A leucine on one helix of the target offers its oily side chain to the binder, with a phenylalanine and an isoleucine nearby and polar residues around them. The target is a DnaB-like helicase N-terminal domain-containing protein from Acinetobacter baumannii, and the binder is a helical minibinder of 92 residues. All structures and binding changes here are computed by a model that judges predicted interfaces; none is measured.

Target sequence: MNYLHSVPTEQGVLVSLLSLADGVDQYIQRLSRDYFSGKHQIIFDAIKAIHDRGEQIDFILVWDEIKKNPLNLHHIDEQYMLTLNAEAPTLISTLEQHIEKLHRLMVRRK

Starting binder sequence: MSEEEEEEEEEKEKIVASSRVFAEKIERIAEERPPGLSPETLFRAIRKIVENHPLMKQLDSIRNPGVRAVAERAVAALLDLLERIRERLERE

Predicted starting complex, target first:
Amino acid sequence: MNYLHSVPTEQGVLVSLLSLADGVDQYIQRLSRDYFSGKHQIIFDAIKAIHDRGEQIDFILVWDEIKKNPLNLHHIDEQYMLTLNAEAPTLISTLEQHIEKLHRLMVRRK
Amino acid sequence: MSEEEEEEEEEKEKIVASSRVFAEKIERIAEERPPGLSPETLFRAIRKIVENHPLMKQLDSIRNPGVRAVAERAVAALLDLLERIRERLERE
């Protein structure tokens, strides 16, 4: 079952969403929490909530959004968020390829 | 004051307030130093967070000269903060 998720791909997509200024809407519209697993669903839900309110996405707002529900802190901590942001790649030219991979994995999991 | 002048002043105030809150939270992260992160990894994370702030990416798109001047000052303050954080973390 874990073979139907790609942690590195999920990480790259999430960090790319944090790094986009314009055009992020088109990617958020193509994604749902079902593309992600575990703690990455928590991160995506926070990104989606901020975006749906019309606010601009940045790391600080995302982490604050996650912390609003203390139950999230059983699954994700600040060290993970900072390490993810520091180390995951943000290559925009491959973002569409990564999203398509997550889509194919999601379809196979149904 | 005209409606346009009120809107301009509101935008300036929003930039100042939001950038100040952002800077305060960045400073808190640098001071508290989450466990398990080396100074190098912590600084890399902080630098990326600052560089990805919407104001950094959108500065050149601001056409109103008064709003742009406020935004430029906010960006300069954030970059100065980043340099001070770098220096502090390197001394340790």

That leucine is the target's Leu82, and its hydrophobic companions are Phe59 and Ile60. Substitutions are always in the binder. Each design is built on the running best and compared with it, beginning with the starting sequence.

Problem: In the binder's first helix, Lys25 lies against the target's Ile60 and forms a salt bridge with Asp64. In the second, Ile49 rests on the target's Phe59. What follows from Lys25 to Arg with Ile49 to Leu?

Solution: The pair is predicted to impair binding severely and is dropped. Both new residues keep the old contacts, but the binder's Ile26 loses Ile60. Even similar side chains differ in shape, which may disturb a close fit, though neither substitution can be blamed alone.

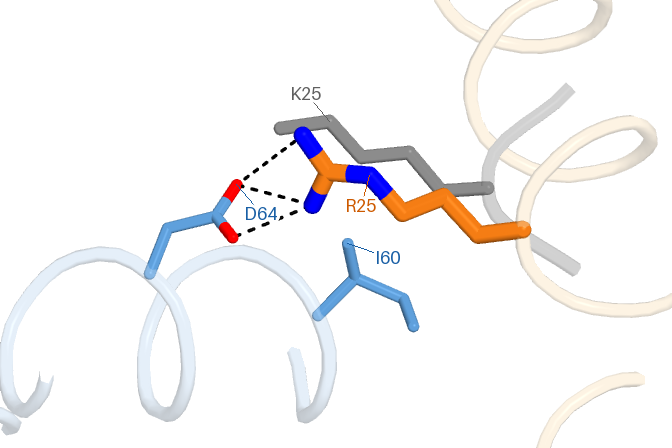
Lys25 to Arg beside the target's Ile60 and Asp64, with the old side chain gray, the new one orange and target residues blue. Each close-up shows one of several predicted models, with close polar atoms joined by dashes; the text counts only contacts that most of the models share.

Problem: Leu37, in the loop between those helices, packs against the target's Gln79 and Leu82. How does Leu37 to Lys fare?

Solution: Predicted binding suffers badly, and leucine stays. The model cannot place the complex confidently, so the new contacts are unknown. A likely cause is the cost of burying a charge against Leu82.

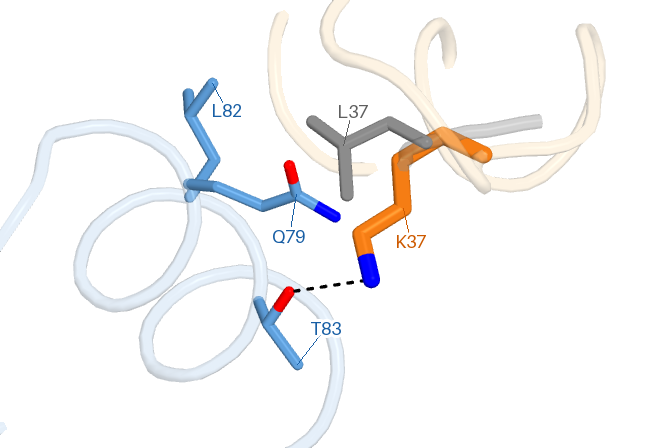
Leu37 to Lys with the target's Gln79, Leu82 and Thr83.

Problem: The first helix's Ile29 also covers the target's Leu82, while the loop's Gly36 only brushes Gln79. What do Ile29 to Ala and Gly36 to Arg do?

Solution: Together they are predicted to impair binding, so neither is kept. Ala29 leaves Leu82 and merely grazes the target's Glu78, and Arg36 still hardly meets Gln79. Lost hydrophobic cover is a plausible reason, although replacing a flexible loop glycine may also matter.

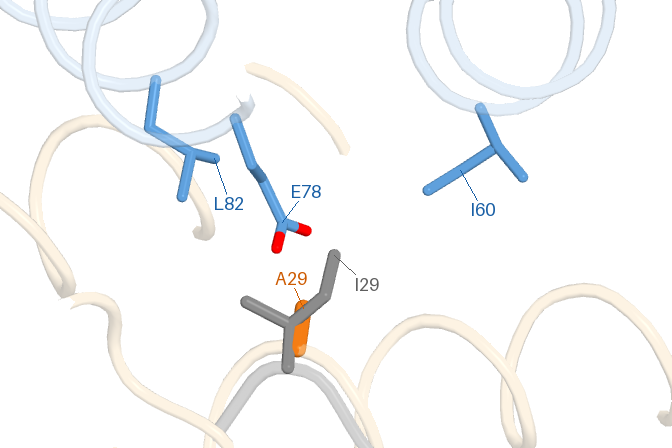
Ile29 to Ala with the target's Ile60, Glu78 and Leu82.

Problem: Asp80, in the binder's fourth helix, has no lasting contact with the target. Does Asp80 to Ser matter?

Solution: Predicted binding is essentially unchanged, and the running best stands. Serine makes no steady contact either, as expected away from the interface.

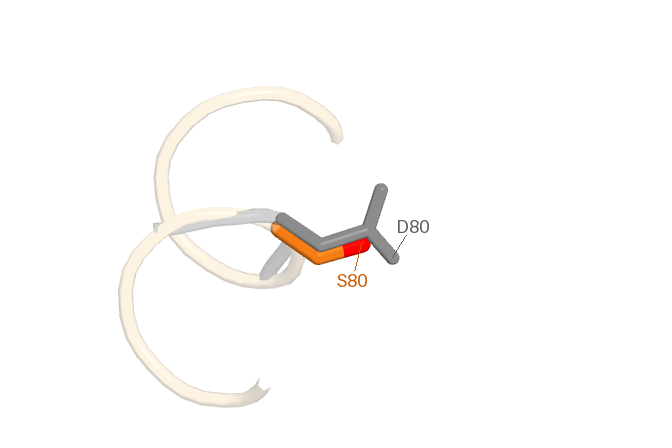
Asp80 to Ser, with no target residue close enough to draw.

Problem: Leu37 sits on the target's Gln79 and Leu82, and the second helix's Arg44 skims Ala86 and Glu87. What comes of Leu37 to Met with Arg44 to His?

Solution: The model expects about the same binding, and the design is set aside. Met37 keeps both contacts and reaches the target's Thr83, while His44 settles on Ala86. Taken with the lysine result, this suggests that position 37 needs a hydrophobic side chain but allows some variation in shape.

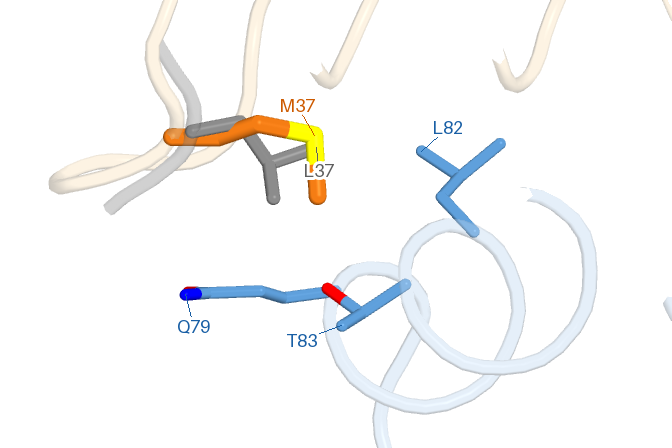
Leu37 to Met with the target's Gln79, Leu82 and Thr83.

Problem: In the second helix, Lys48 packs on the target's Asn85 and hydrogen bonds to the backbone there and at Ala88. Its neighbor Asn52 touches and hydrogen bonds to the target's Ser19. What happens with Lys48 to Tyr and Asn52 to Trp?

Solution: This design is predicted to impair binding and is discarded. Tyr48 scarcely reaches the target's Asn85 and Ala86, while Trp52 spreads over Val15, Leu18 and Ser19. Both positions lose their hydrogen bonds, and the added packing apparently fails to compensate.

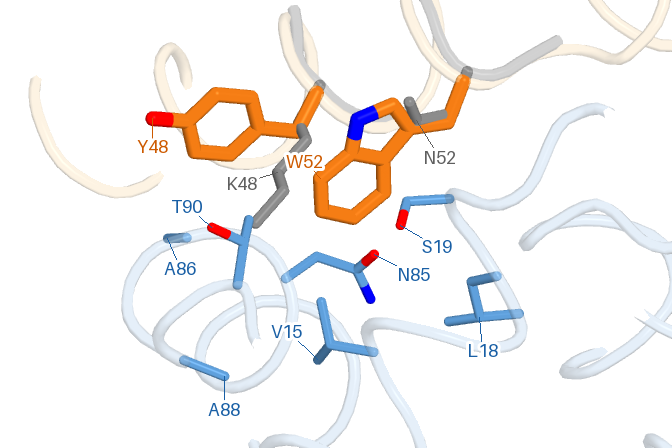
Lys48 to Tyr and Asn52 to Trp, with target residues including Val15, Leu18, Ser19, Asn85 and Ala88.

Problem: Glu32, in the loop after the first helix, makes no steady contact with the target. What is the effect of Glu32 to Asn?

Solution: It is predicted to improve binding, and this design becomes the running best. Asn32 makes no steady contact either, but the binder's Pro34 now packs on the target's Gln79, and the backbones of Gly36 and Ala45 hydrogen bond to Gln79 and Asn85, respectively. The binder's Ile26 loosens from Ile60. The benefit seems indirect, perhaps from a better seated loop or less negative charge facing an acidic target.

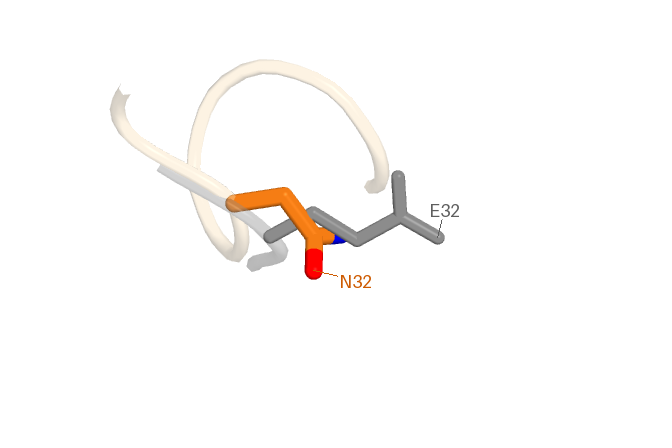
Glu32 to Asn, with no target residue near enough to show.

Problem: The first helix's Arg28 lies near a like charge, the target's Lys67, and the loop's Pro35 has no steady partner. How do Arg28 to Met and Pro35 to Gln perform?

Solution: They leave predicted binding about level and are not adopted. Neither new residue holds a contact with the target. The repulsion that is removed may have been mild, since exposed charges are screened by water.

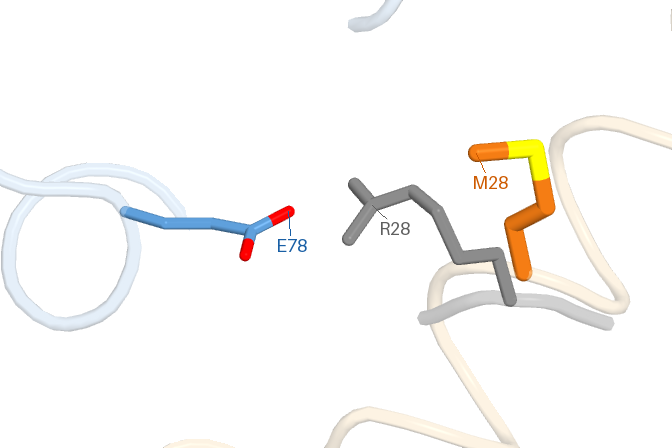
Arg28 to Met beside the target's Glu78.

Problem: In the running best, the first helix's Ile26 lightly touches the target's Ile60. What does Ile26 to Tyr bring?

Solution: The substitution is predicted to impair binding sharply and is rejected. No reliable arrangement of the complex emerges, so the cause is uncertain. A large ring with a polar tip may not fit between this helix and the target.

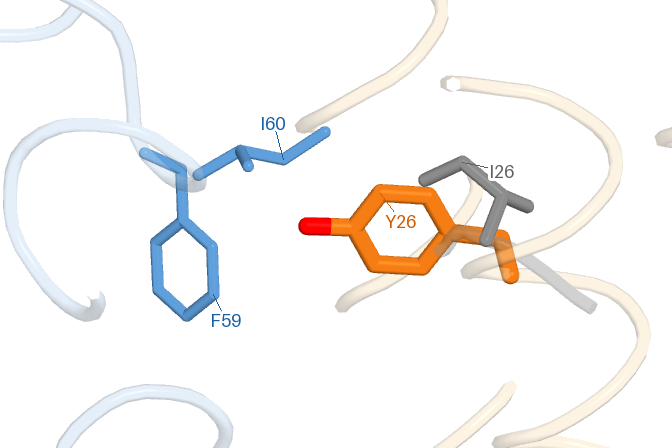
Ile26 to Tyr with the target's Phe59 and Ile60.

Problem: One helical turn earlier, the binder's Phe22 packs against the same Ile60. What about Phe22 to Ile?

Solution: Little changes in predicted binding, and phenylalanine is retained. Ile22 has no steady contact, while the binder's Pro54 picks up the target's Asp58. The ring's contact appears dispensable, or else is offset by that gain.

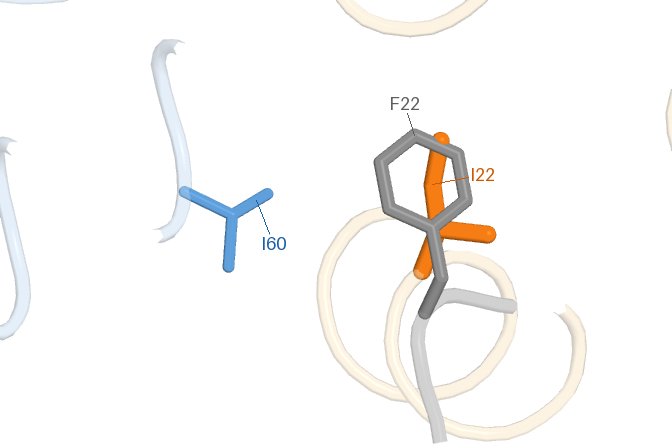
Phe22 to Ile beside the target's Ile60.

Problem: Gln58, in the binder's third helix, now just grazes the target's Gln56. Where does Gln58 to His lead?

Solution: Binding is predicted to hold steady, so the running best remains. His58 packs on the target's Ala21 and hydrogen bonds to its backbone, and the binder's Lys57 gains Leu20. These contacts at the rim may only repay the cost of displacing water.

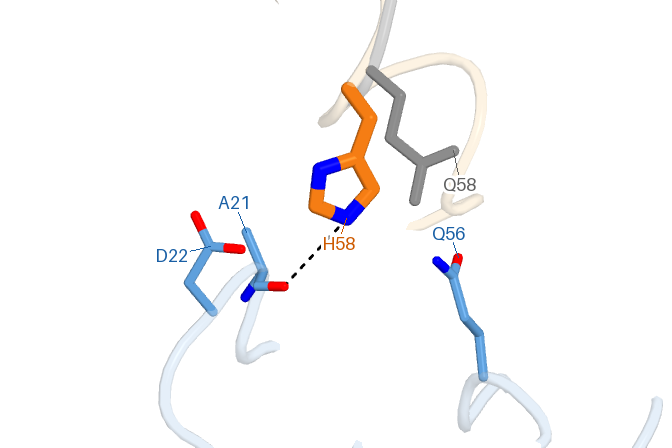
Gln58 to His with the target's Ala21, Asp22 and Gln56.

Problem: The first helix's Ser18 has no steady target contact, and His53, in the loop after the second helix, barely meets the target's Asp58. What results from Ser18 to Asn with His53 to Lys?

Solution: The pair is predicted to improve binding, and both substitutions are carried forward. Asn18 stays out of contact, while Lys53 forms a salt bridge with Asp58. The binder's Phe22, Lys25 and Ile26 gain packing on the target's Asp58, Asp64 and Ile60, respectively, though some contacts with Asn85 and that of Ile49 with Ile60 fade. Better engagement around Asp58 is a reasonable explanation, but the substitutions are not tested separately.

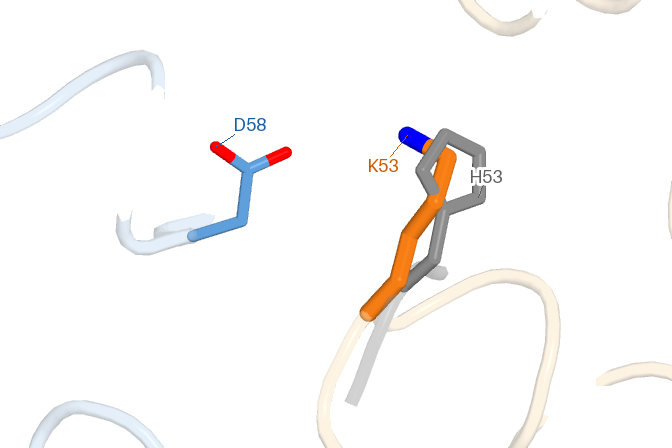
His53 to Lys beside the target's Asp58.

Problem: The backbone of the binder's Gly36 hydrogen bonds to the target's Gln79, and Ile49 packs on Phe59 and Asn85. How do Gly36 to Gln and Ile49 to Phe turn out?

Solution: A large loss of binding is predicted, and both are dropped. Gln36 packs on Gln79 without the hydrogen bond, and Phe49 adds the target's Leu82 to the old contacts. The ring may crowd the interface, or the loop may need glycine. Each position has now changed in two losing designs, but never alone.

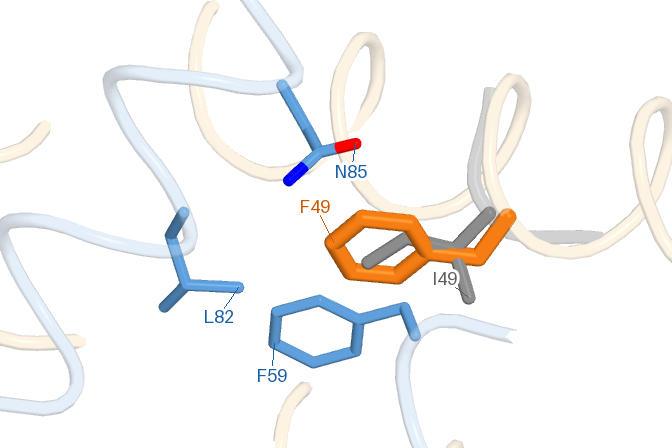
Ile49 to Phe with the target's Phe59, Leu82 and Asn85.

Problem: The loop's Pro35 brushes the target's Gln79, and the second helix's Leu42 just reaches Leu82. What follows from Pro35 to Glu with Leu42 to Tyr?

Solution: This combination is predicted to impair binding greatly and goes no further. Glu35 finds no partner, and Tyr42 packs on Leu82. Despite gains elsewhere, the binder loses Gly36's hydrogen bond to Gln79, as well as Phe22's packing and Lys53's salt bridge at Asp58. Tyrosine's bulk may shift the binder, or the new negative charge may be unwelcome near the target's Glu78.

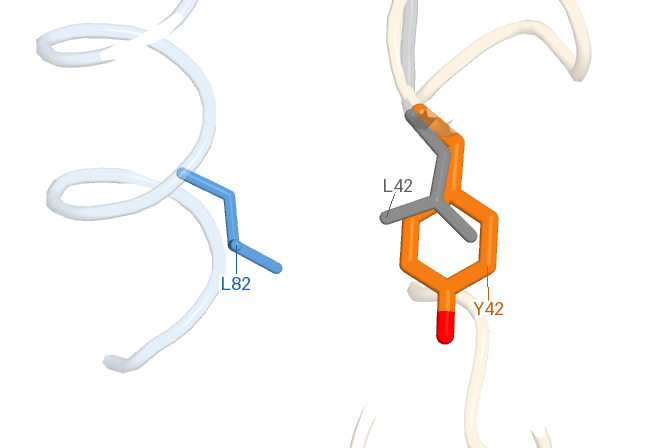
Leu42 to Tyr beside the target's Leu82.

Problem: The first helix's Val21 makes no steady target contact, and Lys48 hydrogen bonds to the target's backbone at Asn85 and Ala88. What do Val21 to Thr and Lys48 to Asn do?

Solution: They are predicted to improve binding, giving a new running best. Thr21 remains out of contact, and Asn48 keeps only the bond to Asn85. The binder's Arg44 gains a hydrogen bond to the backbone of Ala86, and Asn52 regains its bond to Ser19. A compact polar residue may let the second helix settle better than lysine or tyrosine does, though Thr21 could share the credit.

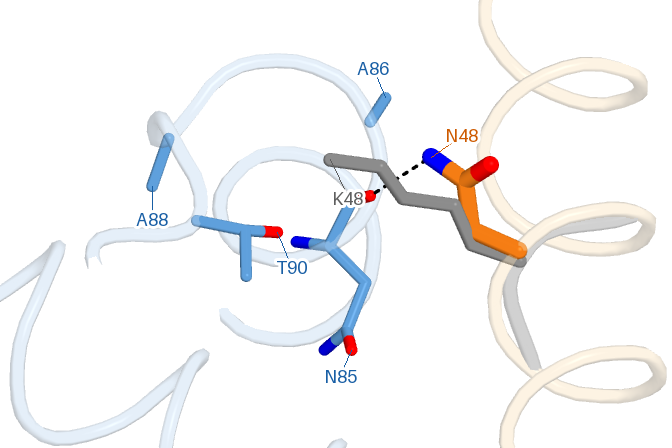
Lys48 to Asn with the target's Asn85, Ala86, Ala88 and Thr90.

Problem: The binder's Lys53 forms a salt bridge with the target's Asp58. What is the effect of Lys53 to Tyr?

Solution: Predicted binding hardly moves, and lysine is kept. Tyr53 packs against Asp58, while the binder's Lys25 and Pro54 lose some packing. The salt bridge therefore seems replaceable, and reaching Asp58 may matter more than carrying a charge.

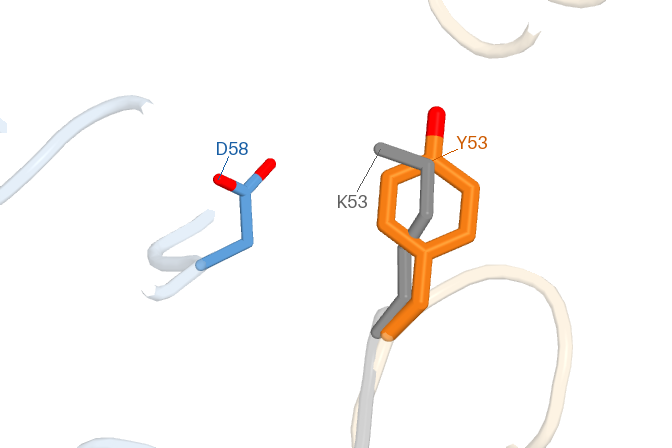
Lys53 to Tyr beside the target's Asp58.

The best design overall carries Ser18 to Asn, Val21 to Thr, Glu32 to Asn, Lys48 to Asn and His53 to Lys. It is predicted to bind far better than the start, with a confidently modelled interface.

Final binder sequence: MSEEEEEEEEEKEKIVANSRTFAEKIERIAENRPPGLSPETLFRAIRNIVENKPLMKQLDSIRNPGVRAVAERAVAALLDLLERIRERLERE

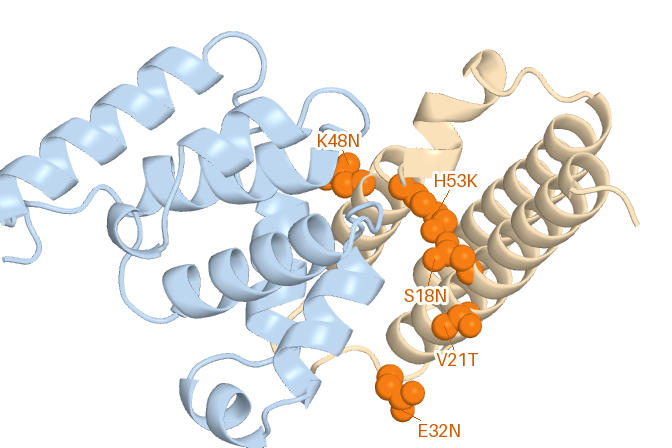
The final complex, with the target pale blue, the binder pale orange and side chains that differ from the start as orange spheres.

For this target, the predictions favor a hydrophobic center of moderately sized side chains. The binder's Ile29, Pro34, Leu37, Leu42 and Ala45 surround the target's Leu82, while Ile49 meets Phe59 and Ile26 meets Ile60. The clearest warnings are against lysine at binder position 37 and tyrosine at 26. Shrinking Ile29, enlarging Leu42, and replacing Ile49 or Gly36 also look risky, though each is seen only alongside another substitution.

Around that center, the predictions favor polar partners: the binder's Lys25 for the target's Asp64, Asn48 for the backbone of Asn85, Asn52 for Ser19, and lysine or tyrosine at 53 for Asp58. They also prefer asparagine to glutamate at binder position 32, which has no steady contact of its own. Extra contacts from bulky rings bring no predicted gain in these designs, so aim for a close fit over Leu82 and well-placed hydrogen bonds around it.